Minibinder designs against a Bacteroidota auto-transporter adhesin head GIN domain-containing protein

Target sequence: MNKVLVLLVLLFLSTFSWAQKDIDFTYEFNRDDSNPNIVNVTAEIINNLSEDIYFLSESCNELDYYLTTTSDSAEILILIHCNATFPKKIELKANSSYEFETIIKLNGDIKKVGLNLNLVKLKGGAEVEGKLIDAIIKANTESTLMLEGPIKKMK

Starting binder sequence: NEGLTPEEYEELSAQYERYAAETERALRKKIGKKEAKKVVKRIRSMAKKMELPQAVRFMKQMSEEAAQ

Folding the sequences together gives this model.
């Protein structure tokens, strides 16, 4: 029992150590009691790498344009209305996290939902200047990173 | 602010589609048909999250930038 059990435990533990990803994406849902169709989201992107990573964003509503949900009845609600939006670069330093907030509007009786974040990785020294369309063109030819968040219940 | 009348909705929707078509046409000249469709698809996905008046202004910005 001792040696065989220890070996099995070590093998079992090694499979669990594979759960940590290079980049993690998670969040918490908080339903608004006064407006039950509104779910407040506090989200986090976690860089488990030993190197800095950079993402494309916009000046208006930052990462909301890169979010999707797993349900057609759950929408990312855009609260800030801008006349124009410009490209921005988000720096996510090695072994750190980036926190942001967003809002989900529910258009039906949904029991659970997940979020997906479609990021564009930028090269470290690259500047994000000028026209947003050029940044979007680069995004479609650069490295993309699809982050699938956990499915969570709506209570 | 208040919702759109049917006439306002139709006018803004027509403007949106006109700007989107202009964006795709300009991009085809720069990056080819296949890539232009991909870029416009992403732009439309971003605009889908906006109220229609904002989506029209956003698509207008994209058409102007694509033409430069």
């Amino acid at each position: 029992m001792n040696k065989v059990l220890v070996l099995l435990v070590l093998l079992f533990l090694s499979t669990f150590s594979w759960a940590q990803k290079d980049i993690d994406f998670t969040y918490e849902f908080n339903r608004d009691d006064s407006n039950p169709n509104i779910v407040n989201v506090t989200a986090e992107i976690i860089n488990n790498l030993s190197e800095d990573i950079y993402f494309l964003s916009e000046s208006c509503n930052e990462l909301d344009y890169y979010l999707t949900t797993t349900s057609d009845s759950a929408e990312i609600l855009i609260l800030i209305h801008c006349n124009a939006t410009f490209p921005k670069k988000i720096e996510l330093k090695a072994n750190s996290s980036y926190e942001f907030e967003t809002i989900i509007k529910l258009n039906g009786d949904i029991k659970k939902v997940g979020l997906n974040l479609n990021l564009v990785k930028l090269k470290g020294g690259a500047e994000v200047e000028g026209k947003l369309i050029d940044a979007i063109i680069k995004a479609n030819t650069e490295s993309t990173l699809m982050l699938e968040g956990p499915i969570k219940k709506m209570k | 602010n208040e919702g759109l009348t049917p006439e306002e909705y139709e006018e803004l929707s027509a403007q949106y589609e006109r700007y989107a078509a202009e964006t795709e046409r300009a991009l085809r000249k720069k990056i080819g048909k296949k890539e232009a469709k991909k870029v416009v698809k992403r732009i439309r996905s971003m605009a889908k999250k906006m109220e229609l008046p904002q989506a029209v202004r956003f698509m207008k910005q994209m058409s102007e930038e694509a033409a430069q």

Every structure and binding outcome described here was computed rather than measured.

The first design, L27M, was classified as neutral for predicted affinity. In the binder's first helix, leucine had rested against target I133 and I137, and methionine, similarly sized and nonpolar, did the same. The starting sequence remained the baseline.

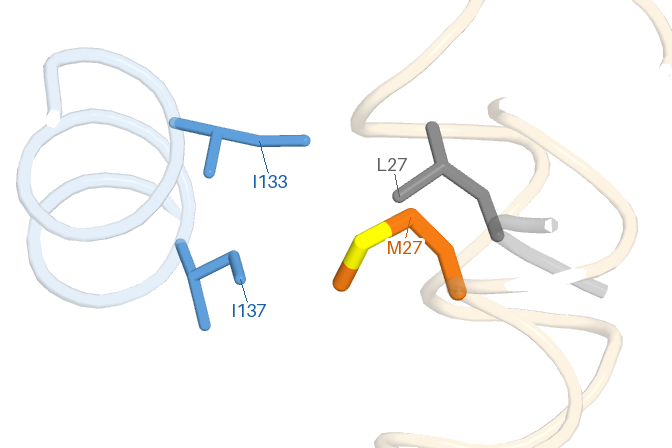
L27M beside target I133 and I137, with the old side chain gray, the new one orange and target residues blue. These views use one predicted model apiece and draw its polar contacts as dashes; the discussion ignores those that don't recur across predictions.

From what the model said, M62W likely diminished binding greatly. M62, in the binder's third helix, had packed against target L132 and I133, whereas the tryptophan design could not be placed reliably. The rigid ring may have been too bulky for a site that suited flexible methionine.

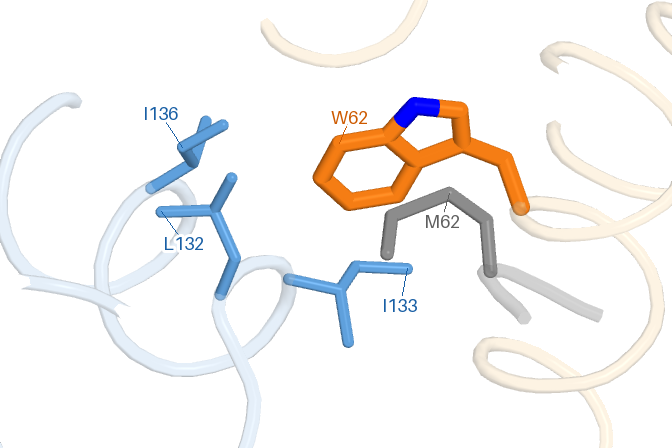
M62W with target L132, I133 and I136.

Following Q61D, the binder was predicted to bind more weakly. From the third helix, glutamine had lain against target A84 and hydrogen-bonded to the backbone of T85. The shorter aspartate only grazed target N83, suggesting that it lacked the reach for this loop. Binder F58 and M62 also lost some packing.

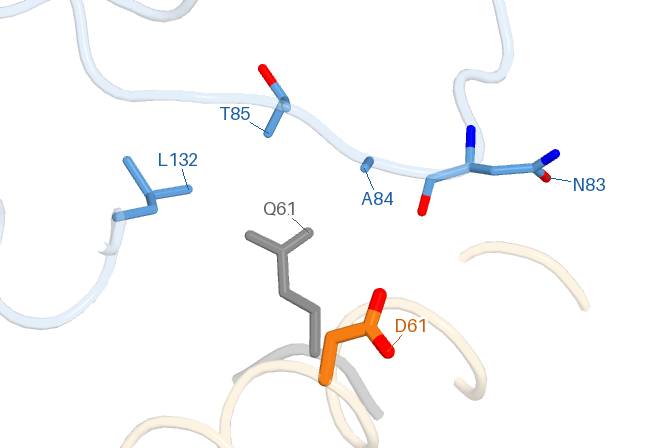
Q61D with target N83, A84, T85 and L132.

With V39S and R44V introduced together, binding was predicted to improve greatly. In the second helix, valine 39 had packed against target I137 and N140. Serine instead hydrogen-bonded to N140, and binder E35 and K38 also engaged that asparagine, although some nonpolar contacts with target I133 and I136 were lost. Position 44 had no consistent target contact before or after. This design alone could not separate the two replacements, and both entered the new baseline.

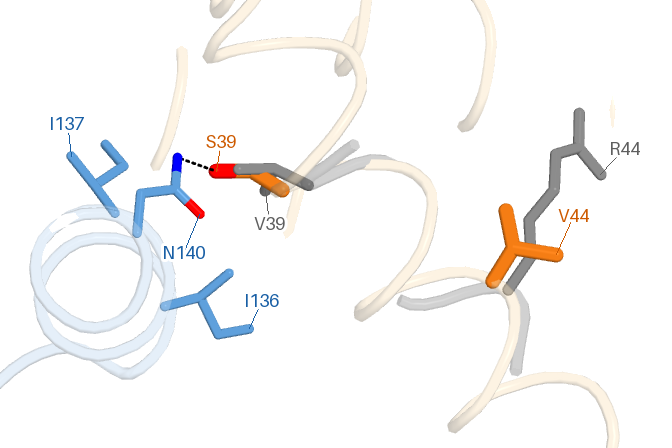
The V39S and R44V design near target I136, I137 and N140.

In terms of predicted binding, S39V was a large step backward from the baseline. The restored valine packed against target I137, but the serine's hydrogen bond to N140 disappeared, as did the contacts that binder E35 and K38 made there. Since V44 was still present, this pointed to serine as the main source of the earlier gain.

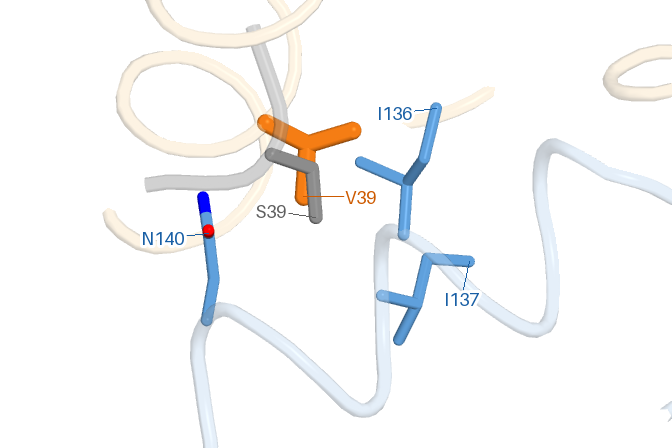
S39V with target I136, I137 and N140.

Per the model, R42I probably impaired recognition of the target severely. Both side chains packed against target I136 from the second helix, so that contact did not explain the drop. Elsewhere, binder E35 lost its side-chain hydrogen bond to target N140, and binder M46 left target E58. The branched isoleucine may have disturbed how the helix sat.

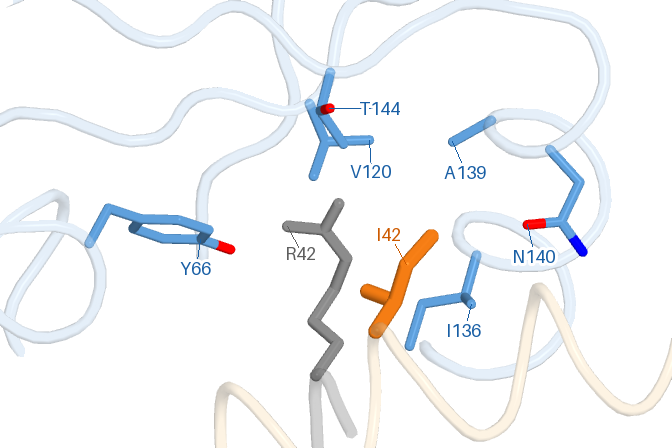
R42I with target Y66, V120, I136, A139, N140 and T144.

The S39L design was classified as strongly affinity-reducing in the prediction. Leucine traded the hydrogen bond to target N140 for packing against I136 and I137, while binder K38 and the backbone of E35 lost hold of N140. Together with the valine result, this suggested that a small hydroxyl served better here than added nonpolar surface.

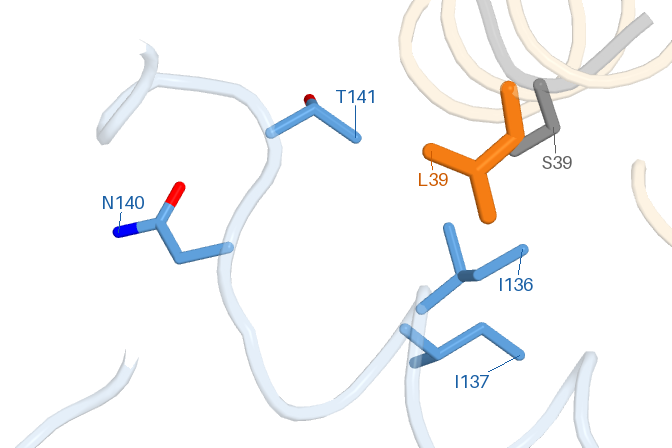
S39L with target I136, I137, N140 and T141.

The model indicated that E65L likely diminished binding sharply. Near the end of the third helix, glutamate had lain against target K131 and I133 and hydrogen-bonded to the backbone of L132 and I133. With leucine, no dependable binding arrangement emerged. A carboxylate can accept bonds from the exposed backbone amides at the start of a helix, a role that leucine presumably left unfilled.

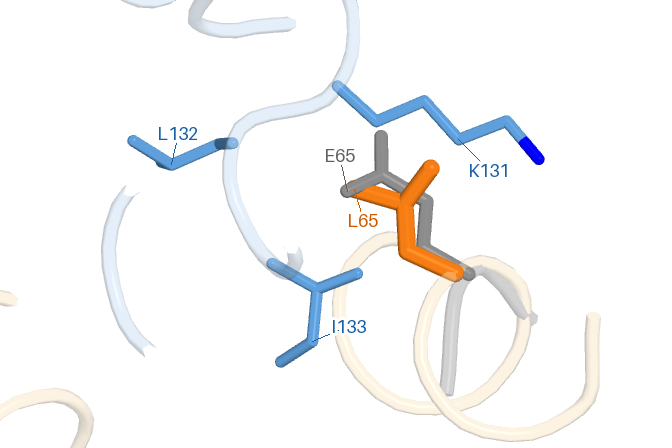
E65L laid onto the earlier design's pose, with target K131, L132 and I133.

Following A66G, the binder was expected to bind about as strongly as before. Alanine, near the binder's C-terminus, had touched target I133. Glycine made little contact, but binder M62 regained its packing on I133, perhaps compensating. The baseline kept alanine.

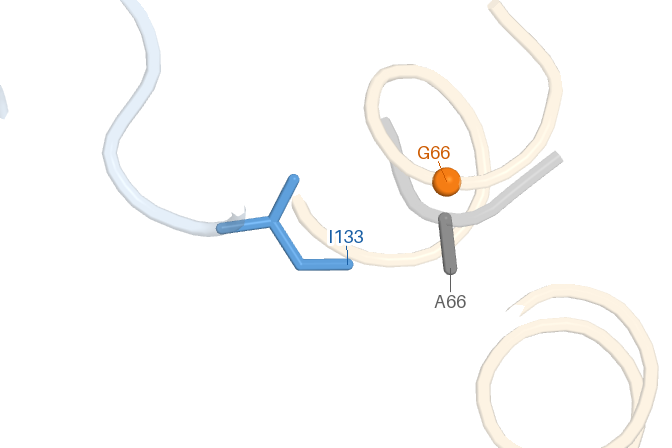
A66G beside target I133.

When E35S was introduced, predicted binding weakened. Binder E35, in the second helix, had hydrogen-bonded to target N140 through both its backbone and its side chain, whereas serine merely brushed it. Serine was probably too short to reach the asparagine from this position.

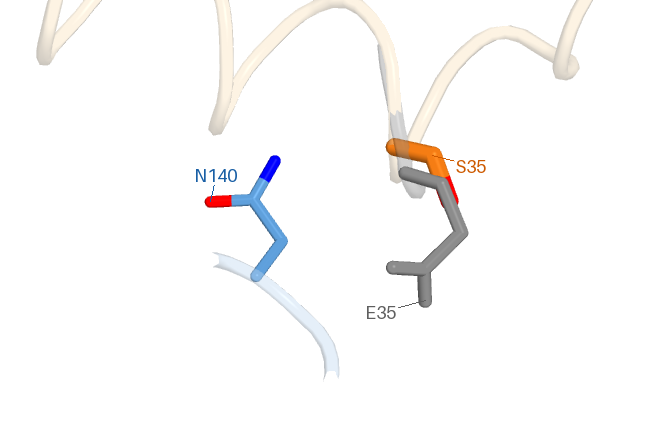
E35S beside target N140.

For predicted binding, M46Q was an improvement over the baseline. Methionine, in the second helix, had packed against target E58 and Y65. Glutamine kept the tyrosine contact and hydrogen-bonded to E58, plausibly because its neutral amide offered the carboxylate a donor at a similar length. Binder Q54 also gained a hydrogen bond to the backbone of target I80, and binder R57 packed against target N83. M46Q was carried into the baseline.

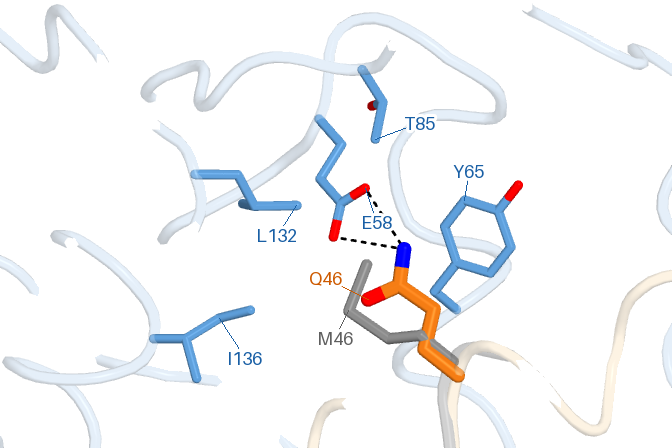
M46Q with target E58, Y65, T85, L132 and I136.

Per the model, I43K probably did severe harm to recognition of the target. Binder I43 had rested against target I136, and the lysine design had no reliable placement. Putting a charge against this nonpolar face of the target helix was likely costly.

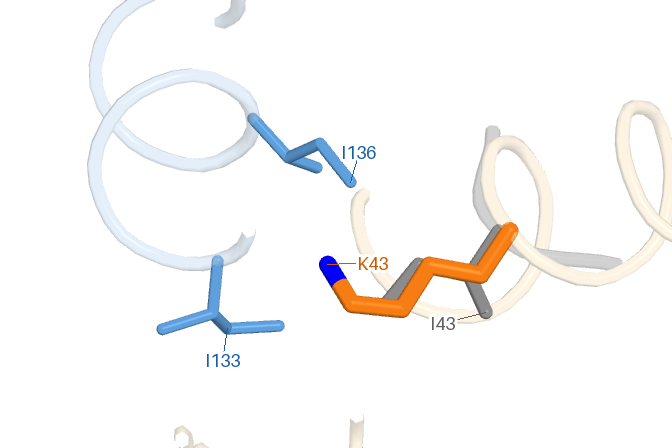
I43K laid onto the earlier design's pose, with target I133 and I136.

K38E fell into the affinity-reducing class, with a large predicted loss. The binder's lysine had lain along target N140, which glutamate scarcely reached. Binder R42 gained a hydrogen bond to N140, but this did not rescue the design. Both the shorter chain and the reversed charge may have mattered, and the contacts did not fully explain the size of the loss.

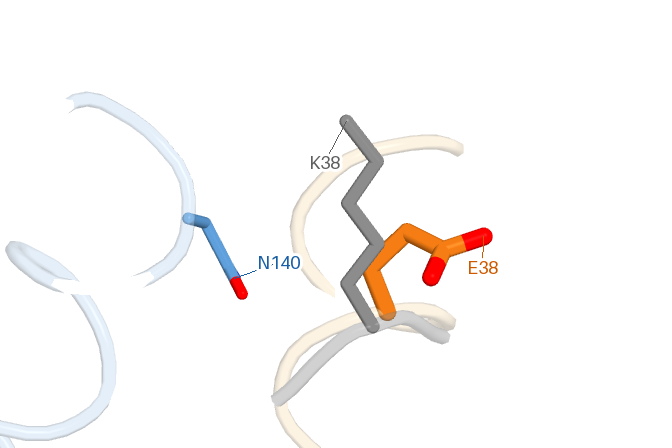
K38E beside target N140.

From what the model said, K49E likely diminished binding greatly. Late in the second helix, lysine had packed against target Y65 and hydrogen-bonded to the backbone of L67. Glutamate, which cannot donate to a backbone carbonyl, only skimmed target Y65, I76 and I78. Binder E35 also lost its bonds to target N140, so the effect seemed to extend along the helix.

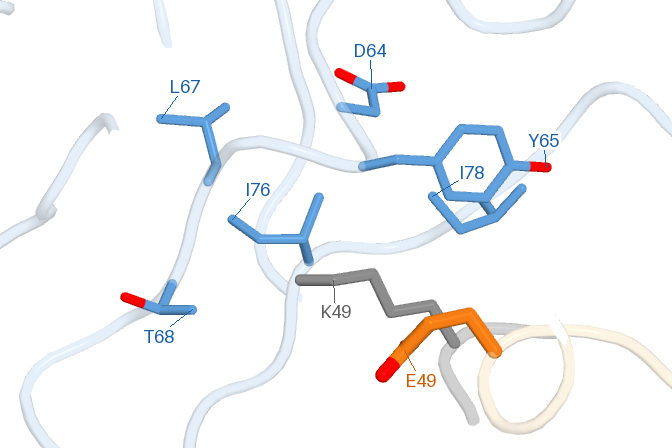
K49E with target D64, Y65, L67, T68, I76 and I78.

Following R57V and E65L together, the binder was predicted to bind far more weakly, and its position on the target was uncertain. The replacements removed two third-helix side chains: the arginine that had packed against and hydrogen-bonded to target N83, and the glutamate that had bonded to the backbone of target L132 and I133. E65L alone had already been very damaging, so the effect of R57V remained unknown.

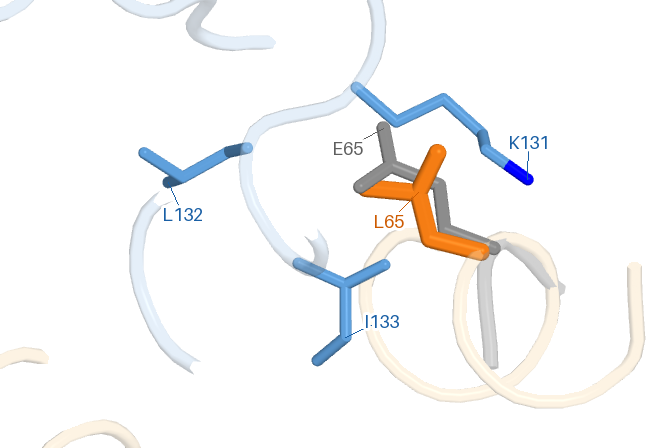
E65L from the paired design, laid onto the earlier design's pose, with target K131, L132 and I133.

With F58A introduced, binding was expected to weaken greatly. The binder's phenylalanine, in the third helix, had packed against target T85 and L132, and the alanine design could not be positioned with confidence. Removing the ring probably left a gap between the target's loop and helix.

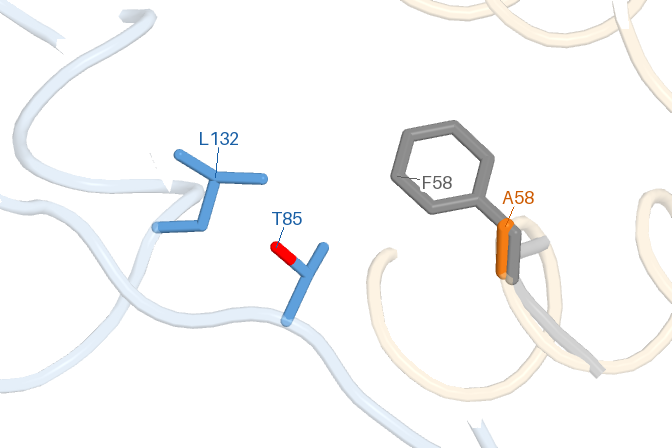
F58A laid onto the earlier design's pose, with target T85 and L132.

In terms of predicted binding, K38D with Q46E was a large step backward. Aspartate 38 hardly met target N140, and binder E35 lost its bonds there. Glutamate 46 still packed against target Y65, but placed a negative charge beside target E58, where glutamine had made a hydrogen bond. Either replacement could have contributed, and neither was tested alone or kept.

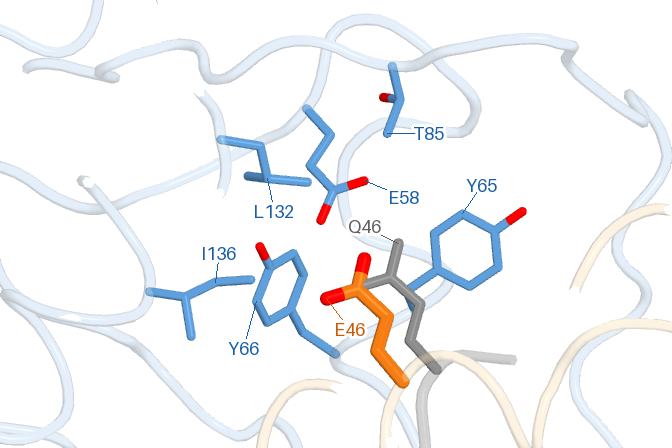
Q46E with target E58, Y65, Y66, T85, L132 and I136.

The best design overall carried V39S, R44V and M46Q. It had a confidently modelled interface and was predicted to bind far better than the starting binder.

Final binder sequence: NEGLTPEEYEELSAQYERYAAETERALRKKIGKKEAKKSVKRIVSQAKKMELPQAVRFMKQMSEEAAQ

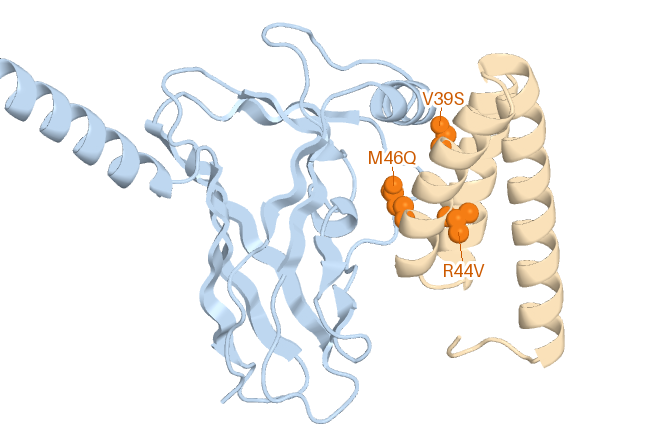
The final complex, with the target pale blue, the binder pale orange and side chains that differ from the start as orange spheres.

The predictions favored a binder that surrounded a nonpolar patch with well-placed hydrogen bonds. Against target L132, I133 and I136, they favored an aromatic ring at binder position 58, flexible methionine at 62 and nonpolar isoleucine at 43. Position 27 accepted leucine or methionine, and 66 accepted alanine or glycine. Around target N140, the preferred binder residues were a small serine at 39 and the longer E35 and K38, with R42 nearby. The other favored polar contacts were binder Q46 to target E58, binder K49 to the backbone of target L67, binder Q61 to the backbone of target T85, and binder E65 to the backbone of target L132 and I133.

On the binder, the predictions argued against nonpolar residues at 39 or 65, isoleucine at 42, lysine at 43, tryptophan at 62, and shortened side chains at 35, 58 or 61. They also disfavored acidic residues at 38 and 49, and possibly at 46, although that replacement was seen only in combination.